The target was a transcription-repair-coupling factor C-terminal domain-containing protein from Gammaproteobacteria.

Target sequence: MPDVHTRLIMYKRIANAPSLQALDDIQVEMIDRFGLLPEQAEALIKTTELKLKATPLKIRKINFGAQGGYILFDEQGTIEPLKIVNLIQMQPSHYKLDGQNKLQLLLELPSFSERCQALETLLAQLSR

Starting minibinder: MEEKEELEELIEELRELIKELAEELEQSSDEDGISIEQMILRPLIELIKELIEELEEEMEEEE

Here is the predicted structure of the unmutated complex.
């Protein structure tokens, strides 16, 4: 059984990963040393990946719940306004702009996995 | 005996860490949502809770 101190160190390394490459390297190391990862470790890795993808897009805060939520951009956000407009026009039943810097998601997201997937899809569309 | 006391102290340290992380999460989850930097706190808290459960099971095996 893996030592608790070792596992705590690895979890902290995931949470503090400085890049997607570093995160991938840590994940490979964990699988090589410990085998299959627990579900909660995979959740931490996914969440850290999403944080690293969201940071360059100037996303300040998120609020996701079972009935959707929103993304709050920095007031001086640099996301191309056309990308946001295109997103909304292509899927107006899924997205709505509320004010100047809040993008609402009008999706039912009952699970953590669905919330992560929705965020990842959104981040990918905004990063094109 | 001394090993059991060391496990109990480690469990208490992990519980304090969870408390600190949960307070940070609660402060960042106001009307404006949760910050990007703190979105990892929930899964991190759950991982630490799992470690505590494993330590508690080890203590039960010391009968």
């Amino acid at each position: 059984m893996p030592d608790v101190h070792t596992r705590l160190i690895m979890y902290k390394r995931i949470a503090n990963a400085p890049s997607l490459q570093a995160l991938d390297d840590i994940q490979v190391e964990m699988i090589d040393r410990f085998g299959l990862l627990p579900e909660q470790a995979e959740a931490l890795i996914k969440t850290t990946e999403l944080k690293l993808k969201a940071t360059p897009l100037k996303i300040r805060k998120i609020n996701f719940g079972a009935q959707g939520g929103y993304i709050l951009f920095d007031e001086q956000g640099t996301i191309e306004p056309l990308k946001i407009v295109n997103l909304i026009q292509m899927q107006p039943s899924h997205y709505k702009l509320d004010g100047q810097n809040k993008l609402q998601l009008l999706l039912e997201l009952p699970s953590f996995s669905e919330r992560c997937q929705a965020l990842e899809t959104l981040l990918a569309q905004l990063s094109r | 005996m001394e090993e059991k006391e060391e496990l109990e102290e480690l469990i208490e340290e992990l519980r304090e860490l969870i408390k600190e992380l949960a307070e940070e999460l609660e402060q960042s989850s106001d009307e404006d949502g949760i910050s990007i930097e703190q979105m990892i706190l929930r899964p991190l808290i759950e991982l630490i809770k799992e470690l505590i459960e494993e330590l508690e099971e080890e203590m039960e095996e010391e009968e």

Nothing was measured in the lab, so every structure and outcome here is a computed prediction.

The first candidate carried M39T/L51F, both in the binder's second helix. M39 had packed against target T47, K51 and I62, and L51 against target V4, R7 and Y11. Predicted affinity was much lower than for the starting design, which remained the parent. No reliable binding pose emerged. Threonine may have been too short or phenylalanine too bulky, but their effects could not be separated.

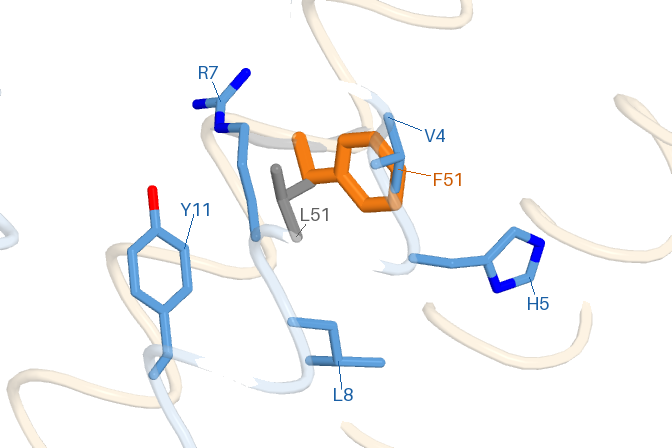
L51F near target V4, R7, L8 and Y11, overlaid on the parent's pose, with the old side chain gray, the new one orange and target residues blue. In every panel, a dashed line is a polar contact in that particular model; the text goes by what most predictions agree on, which may be fewer bonds.

S35Y/L47W changed the binder's loop and second helix. S35 had only grazed target R60 and K61, whereas L47 sat among target Y11, Q40, A41 and L44. The pair was predicted to destabilize the complex, and the binder's placement became uncertain. Tryptophan may have overfilled a leucine-sized site, though the tyrosine could also have contributed.

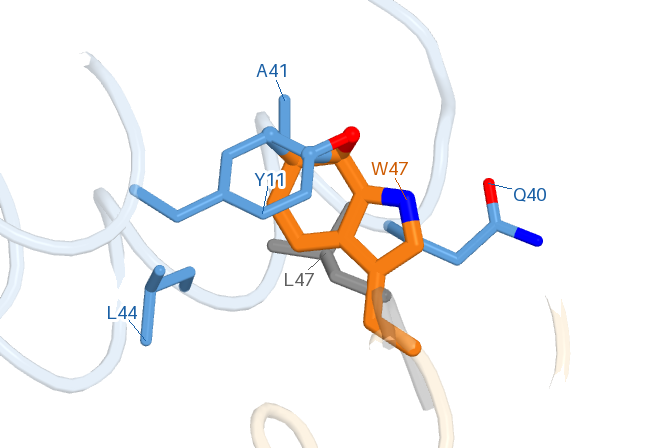
L47W with target Y11, Q40, A41 and L44.

Next came E31F/I36E/I40W. Binder E31 had hydrogen-bonded to the backbone of target Y70. I36 had packed on target K51, A54 and I59 and shared a backbone hydrogen bond with R60, while I40 touched target A15, T47 and T48. Predicted affinity was lower, again without a trustworthy pose. Burying a charge at 36 or fitting a large ring at 40 could each have been costly.

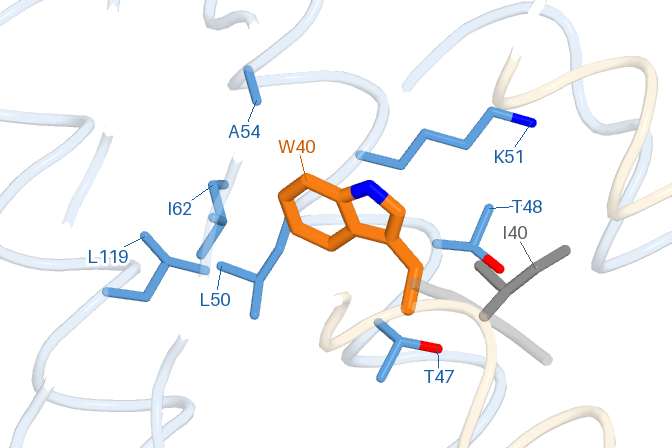
I40W with target T47, T48, L50, K51 and I62.

In I34N/E46H, the loop isoleucine had both packed on target I62 and bonded to its backbone, and the glutamate had brushed target Q40. Predicted affinity was about the same, so the parent stayed. N34 kept the backbone bond without the packing, H46 rested on Q40, and neighboring contacts shifted. Position 34 seemed to work mainly through its main chain, which either residue could supply.

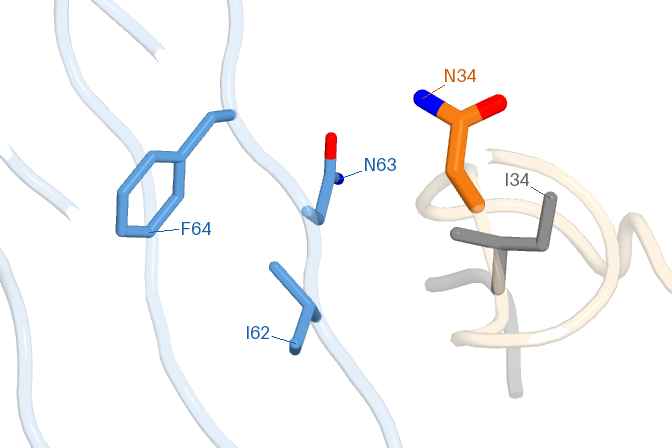
I34N beside target I62, N63 and F64.

R42Y/L51I replaced an arginine with no steady target contact and the leucine lying against target V4, R7 and Y11. The candidate was predicted to leave the stability of the complex essentially unchanged. Y42 reached target F112, while I51 kept V4 and R7 but lost Y11. A gain may have offset a loss, or neither mattered much.

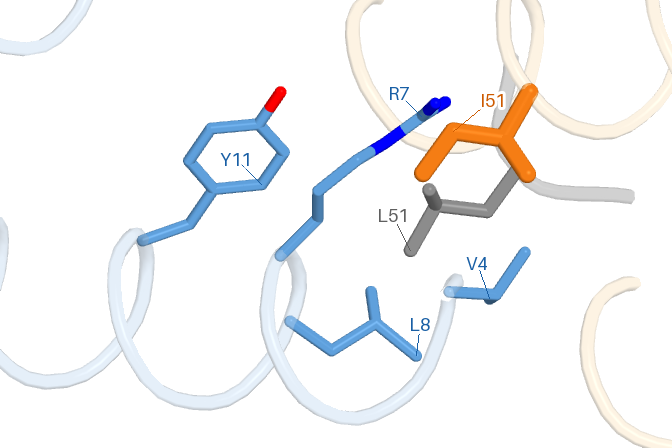
L51I with target V4, R7, L8 and Y11.

L10F, in the binder's first helix, altered a leucine that packed on target V4 and H5. Predicted affinity was higher, and this candidate became the parent. F10 lay against target H5 and L8, while binder L14 gained contact with L8 and binder E46 with target Q40. The broader ring probably covered this partly nonpolar helix face more completely.

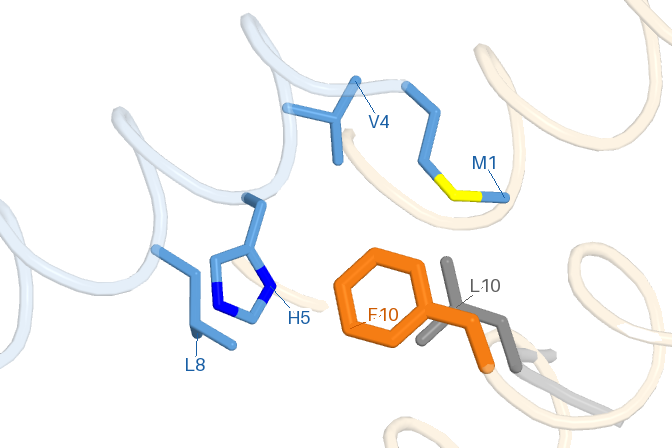
L10F with target M1, V4, H5 and L8.

E50Q removed the charge from a second-helix glutamate resting on target Q40. Predicted affinity held level with the parent's. Q50 only skimmed Q40, and binder E46 lost its packing there too, suggesting that these polar contacts contributed little.

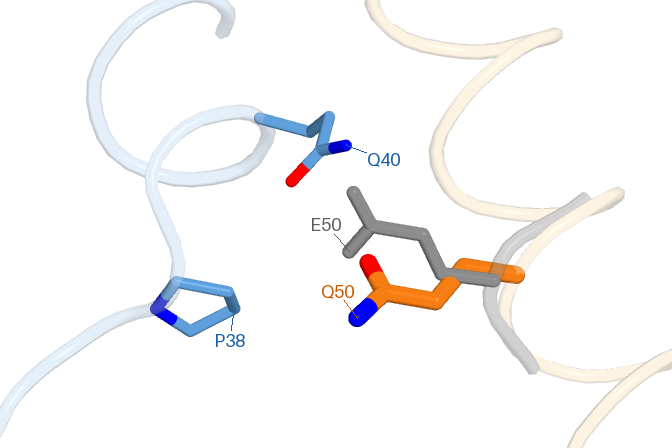
E50Q near target P38 and Q40.

E6R reversed a first-helix charge that had been in marginal contact with target M1. It was predicted neither to stabilize nor to destabilize the complex. R6 found no lasting partner, as might be expected at a position largely facing solvent.

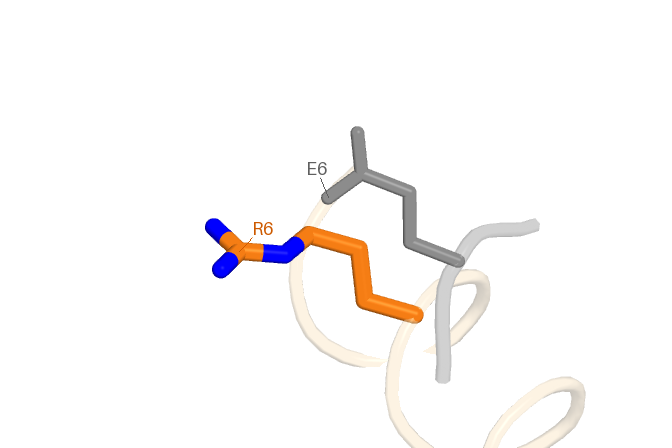
E6R, with no target residue close enough to draw.

L14I swapped isomers at a first-helix position that packed on target L8. Predicted affinity was lower, and the mutation was dropped. I14 hardly reached L8, and binder P43 and E46 also lost contacts, although binder I40 gained target A15. Isoleucine branches closer to the backbone than leucine, which probably put its bulk in a less useful place.

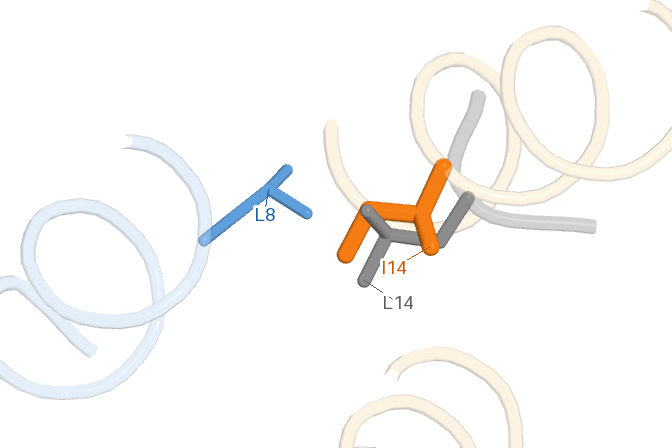
L14I beside target L8.

E31M/E54F replaced two binder glutamates, the first bonded to the backbone of target Y70 and the second salt-bridged to target R7. There was no appreciable change in predicted affinity. M31 retained the backbone bond, which evidently did not need a carboxylate, and F54 packed on target V4. That nonpolar contact may have compensated for the lost salt bridge.

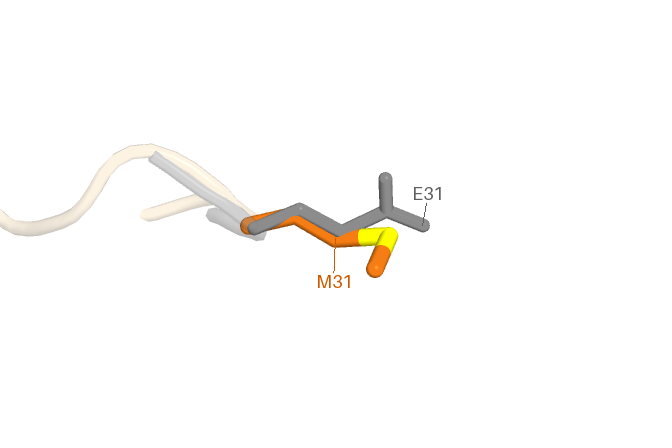
E31M, with no target residue within drawing distance.

I40L/L47I/E58A lay entirely in the second helix. I40 had packed on target T47 and T48, L47 on target Y11, Q40, A41 and L44, and E58 had just grazed target M1. Together they were predicted to destabilize the complex strongly. L40 added A15 and K51, I47 lost A41, and A58 had no steady contact. Binder D30 and E31 also lost their links to target K61 and Y70. A poorer fit at 47 could have shifted the helix, but these modest changes did not clearly explain so large a drop.

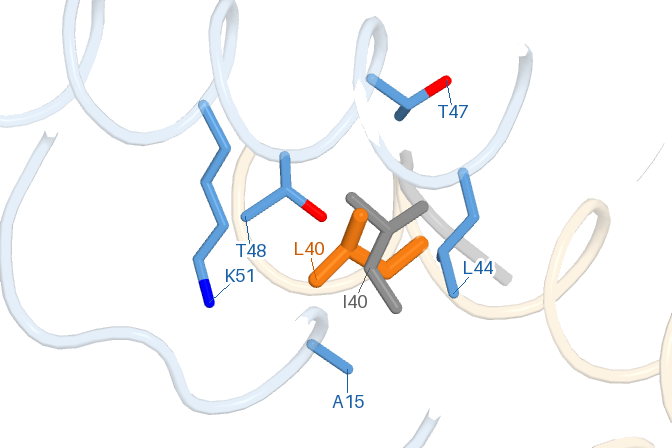
I40L with target A15, L44, T47, T48 and K51.

I40R/P43L changed the same isoleucine, on target T47 and T48, along with a second-helix proline that touched target A43, L44 and T47. Predicted affinity was higher, and both mutations passed into the new parent. R40 packed on target L44 and T47 and hydrogen-bonded to T48 and the backbone of A15, despite lying near the positive K51. L43 packed on target Q40, A43 and L44. The backbone pairing along the target's strand also moved, with binder I34 now bonding to F64 and binder I36 to I62.

Arginine plausibly suited this site because its stem could pack while its tip reached polar groups. Replacing proline also restored a backbone hydrogen-bond donor, which may have regularized the helix. Neither mutation was tested alone, so the credit belonged to the pair.

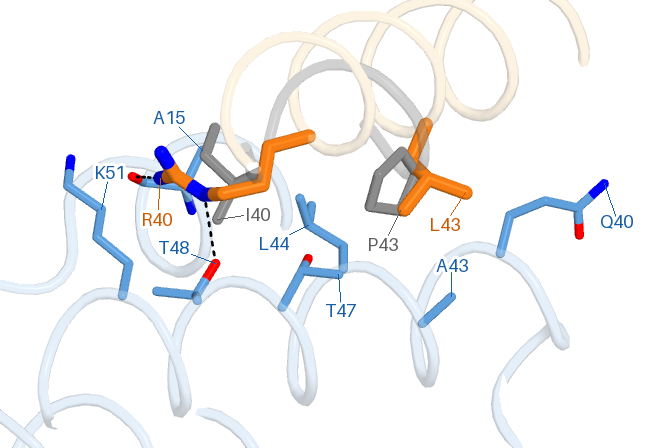
I40R/P43L with target A15, Q40, A43, L44, T47, T48 and K51.

In I34N/L44M/E62M, binder I34 had been bonded to the backbone of target F64, binder L44 had packed on target Y11, and E62, near the binder's C-terminus, had no steady partner. This candidate was predicted to stabilize the complex and became the parent. N34 kept the backbone bond and also packed on F64, M44 spread across target Y11, K12, A15 and L44, and M62 stayed clear of the target. Methionine's flexible reach at 44 was a plausible explanation, though N34 now sat differently than in its earlier test and could also have helped.

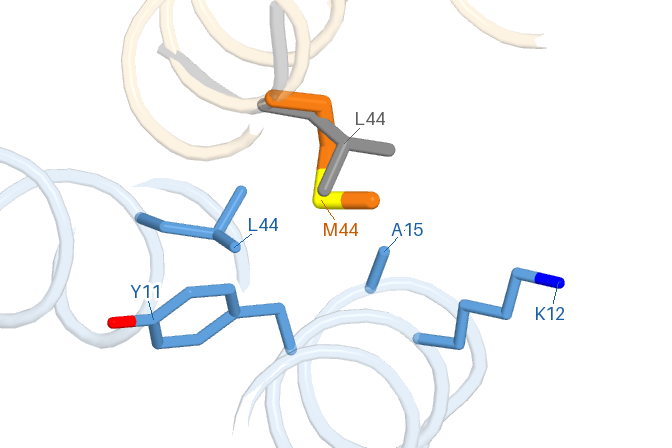
L44M with target Y11, K12, A15 and L44.

E6R/L7I/E46Q followed. Binder E6 had brushed target M1, L7 had packed on it, and E46 had made slight contact with target Q40. Predicted affinity was comparable to the parent's. R6 and I7 both packed on M1, as did binder L55, while binder E58 bonded to its backbone and Q46 settled on Q40. Contacts with a probably mobile chain end seemed to be worth little.

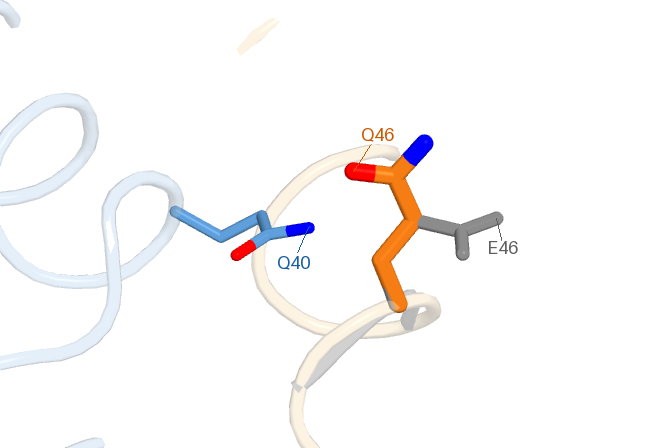
E46Q beside target Q40.

L7I was then tried alone, replacing the binder leucine on target M1. The complex was predicted to be about as stable as before. I7 kept that packing, while binder E50 lost a hydrogen bond to target Q40. This peripheral position appeared to accept either branching pattern.

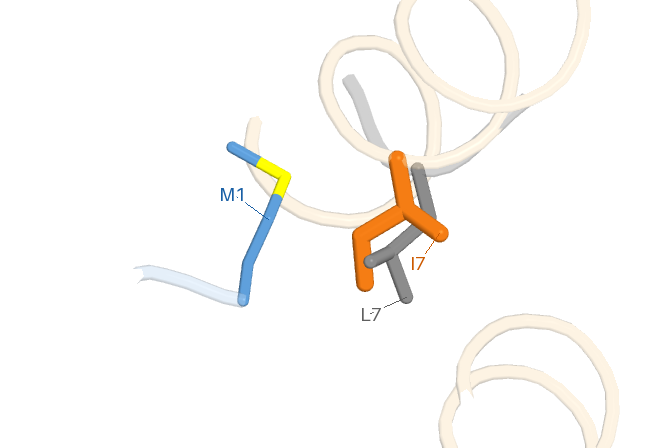
L7I beside target M1.

K4R/M39Q changed a first-helix lysine with no steady target contact and the methionine that now packed on target F112. Predicted affinity did not move appreciably. R4 remained unengaged, and Q39 packed on target F64 and hydrogen-bonded to its backbone. A long polar side chain could apparently trade one contact for another here.

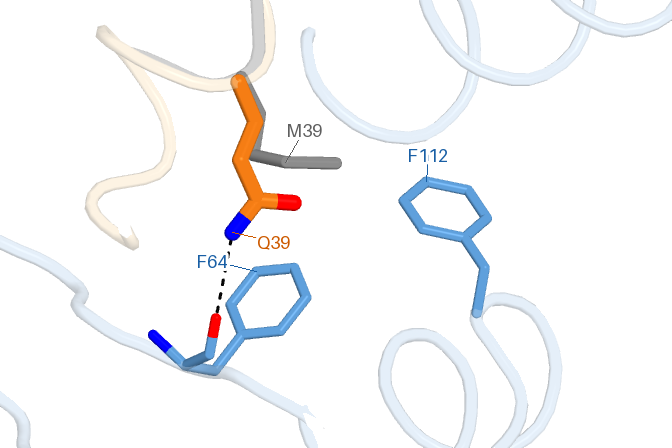
M39Q with target F64 and F112.

E50M replaced the binder glutamate hydrogen-bonded to target Q40. Predicted affinity was again similar, and the parent was retained. M50 packed on target P38 instead. As with E50Q, the result suggested that this position did not need its charge.

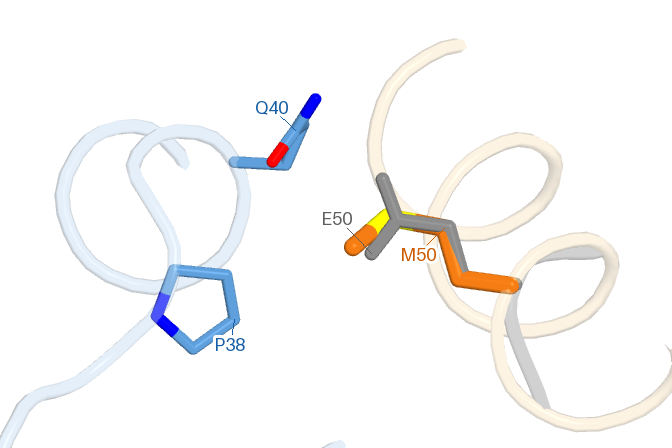
E50M with target P38 and Q40.

The best design overall carried L10F/I34N/I40R/P43L/L44M/E62M, with a confidently modelled interface and much higher predicted affinity than the starting design.

Final minibinder: MEEKEELEEFIEELRELIKELAEELEQSSDEDGNSIEQMRLRLMIELIKELIEELEEEMEEME

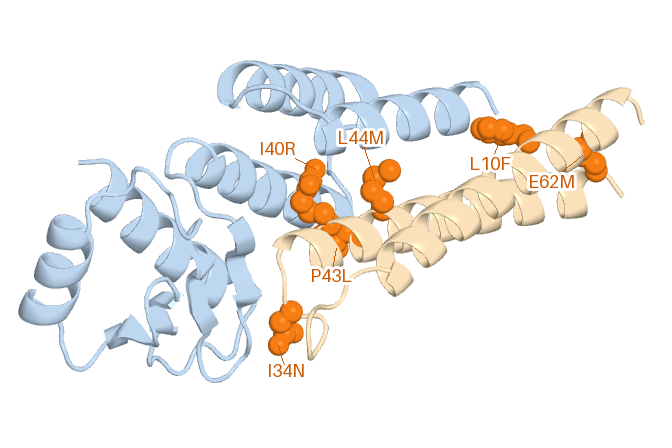
The whole final complex, with the target pale blue, the binder pale orange and side chains that differ from the start as orange spheres.

For this target, the predictions favored well-fitted nonpolar side chains along the helix bearing V4, L8, Y11 and A15. The clearest evidence, from single mutations, supported phenylalanine at binder position 10 and leucine over isoleucine at 14, both against target L8. Binder M44, L47, I48, L51 and L55 extended that surface, with L43 against target A43 and L44. At binder position 40, the best design used arginine, whose length and polar tip reached target T48 and the A15 backbone. Binder positions 34 and 36 paired through their backbones with target F64 and I62, with 36 also supplying hydrophobic packing. Positions 43, 44 and 40 improved only in combinations, so their individual preferences remained tentative.

The predictions argued against isoleucine at binder position 14. Less certainly, because other mutations came with them, they disfavored replacing L47, placing large rings at 40 or 51, introducing a charge at 36, or shortening 39 to threonine. Binder positions 4, 6, 7, 46, 50 and 54 tolerated the substitutions tried, and extra contacts at the rim with target M1 or Q40 did not by themselves raise predicted affinity.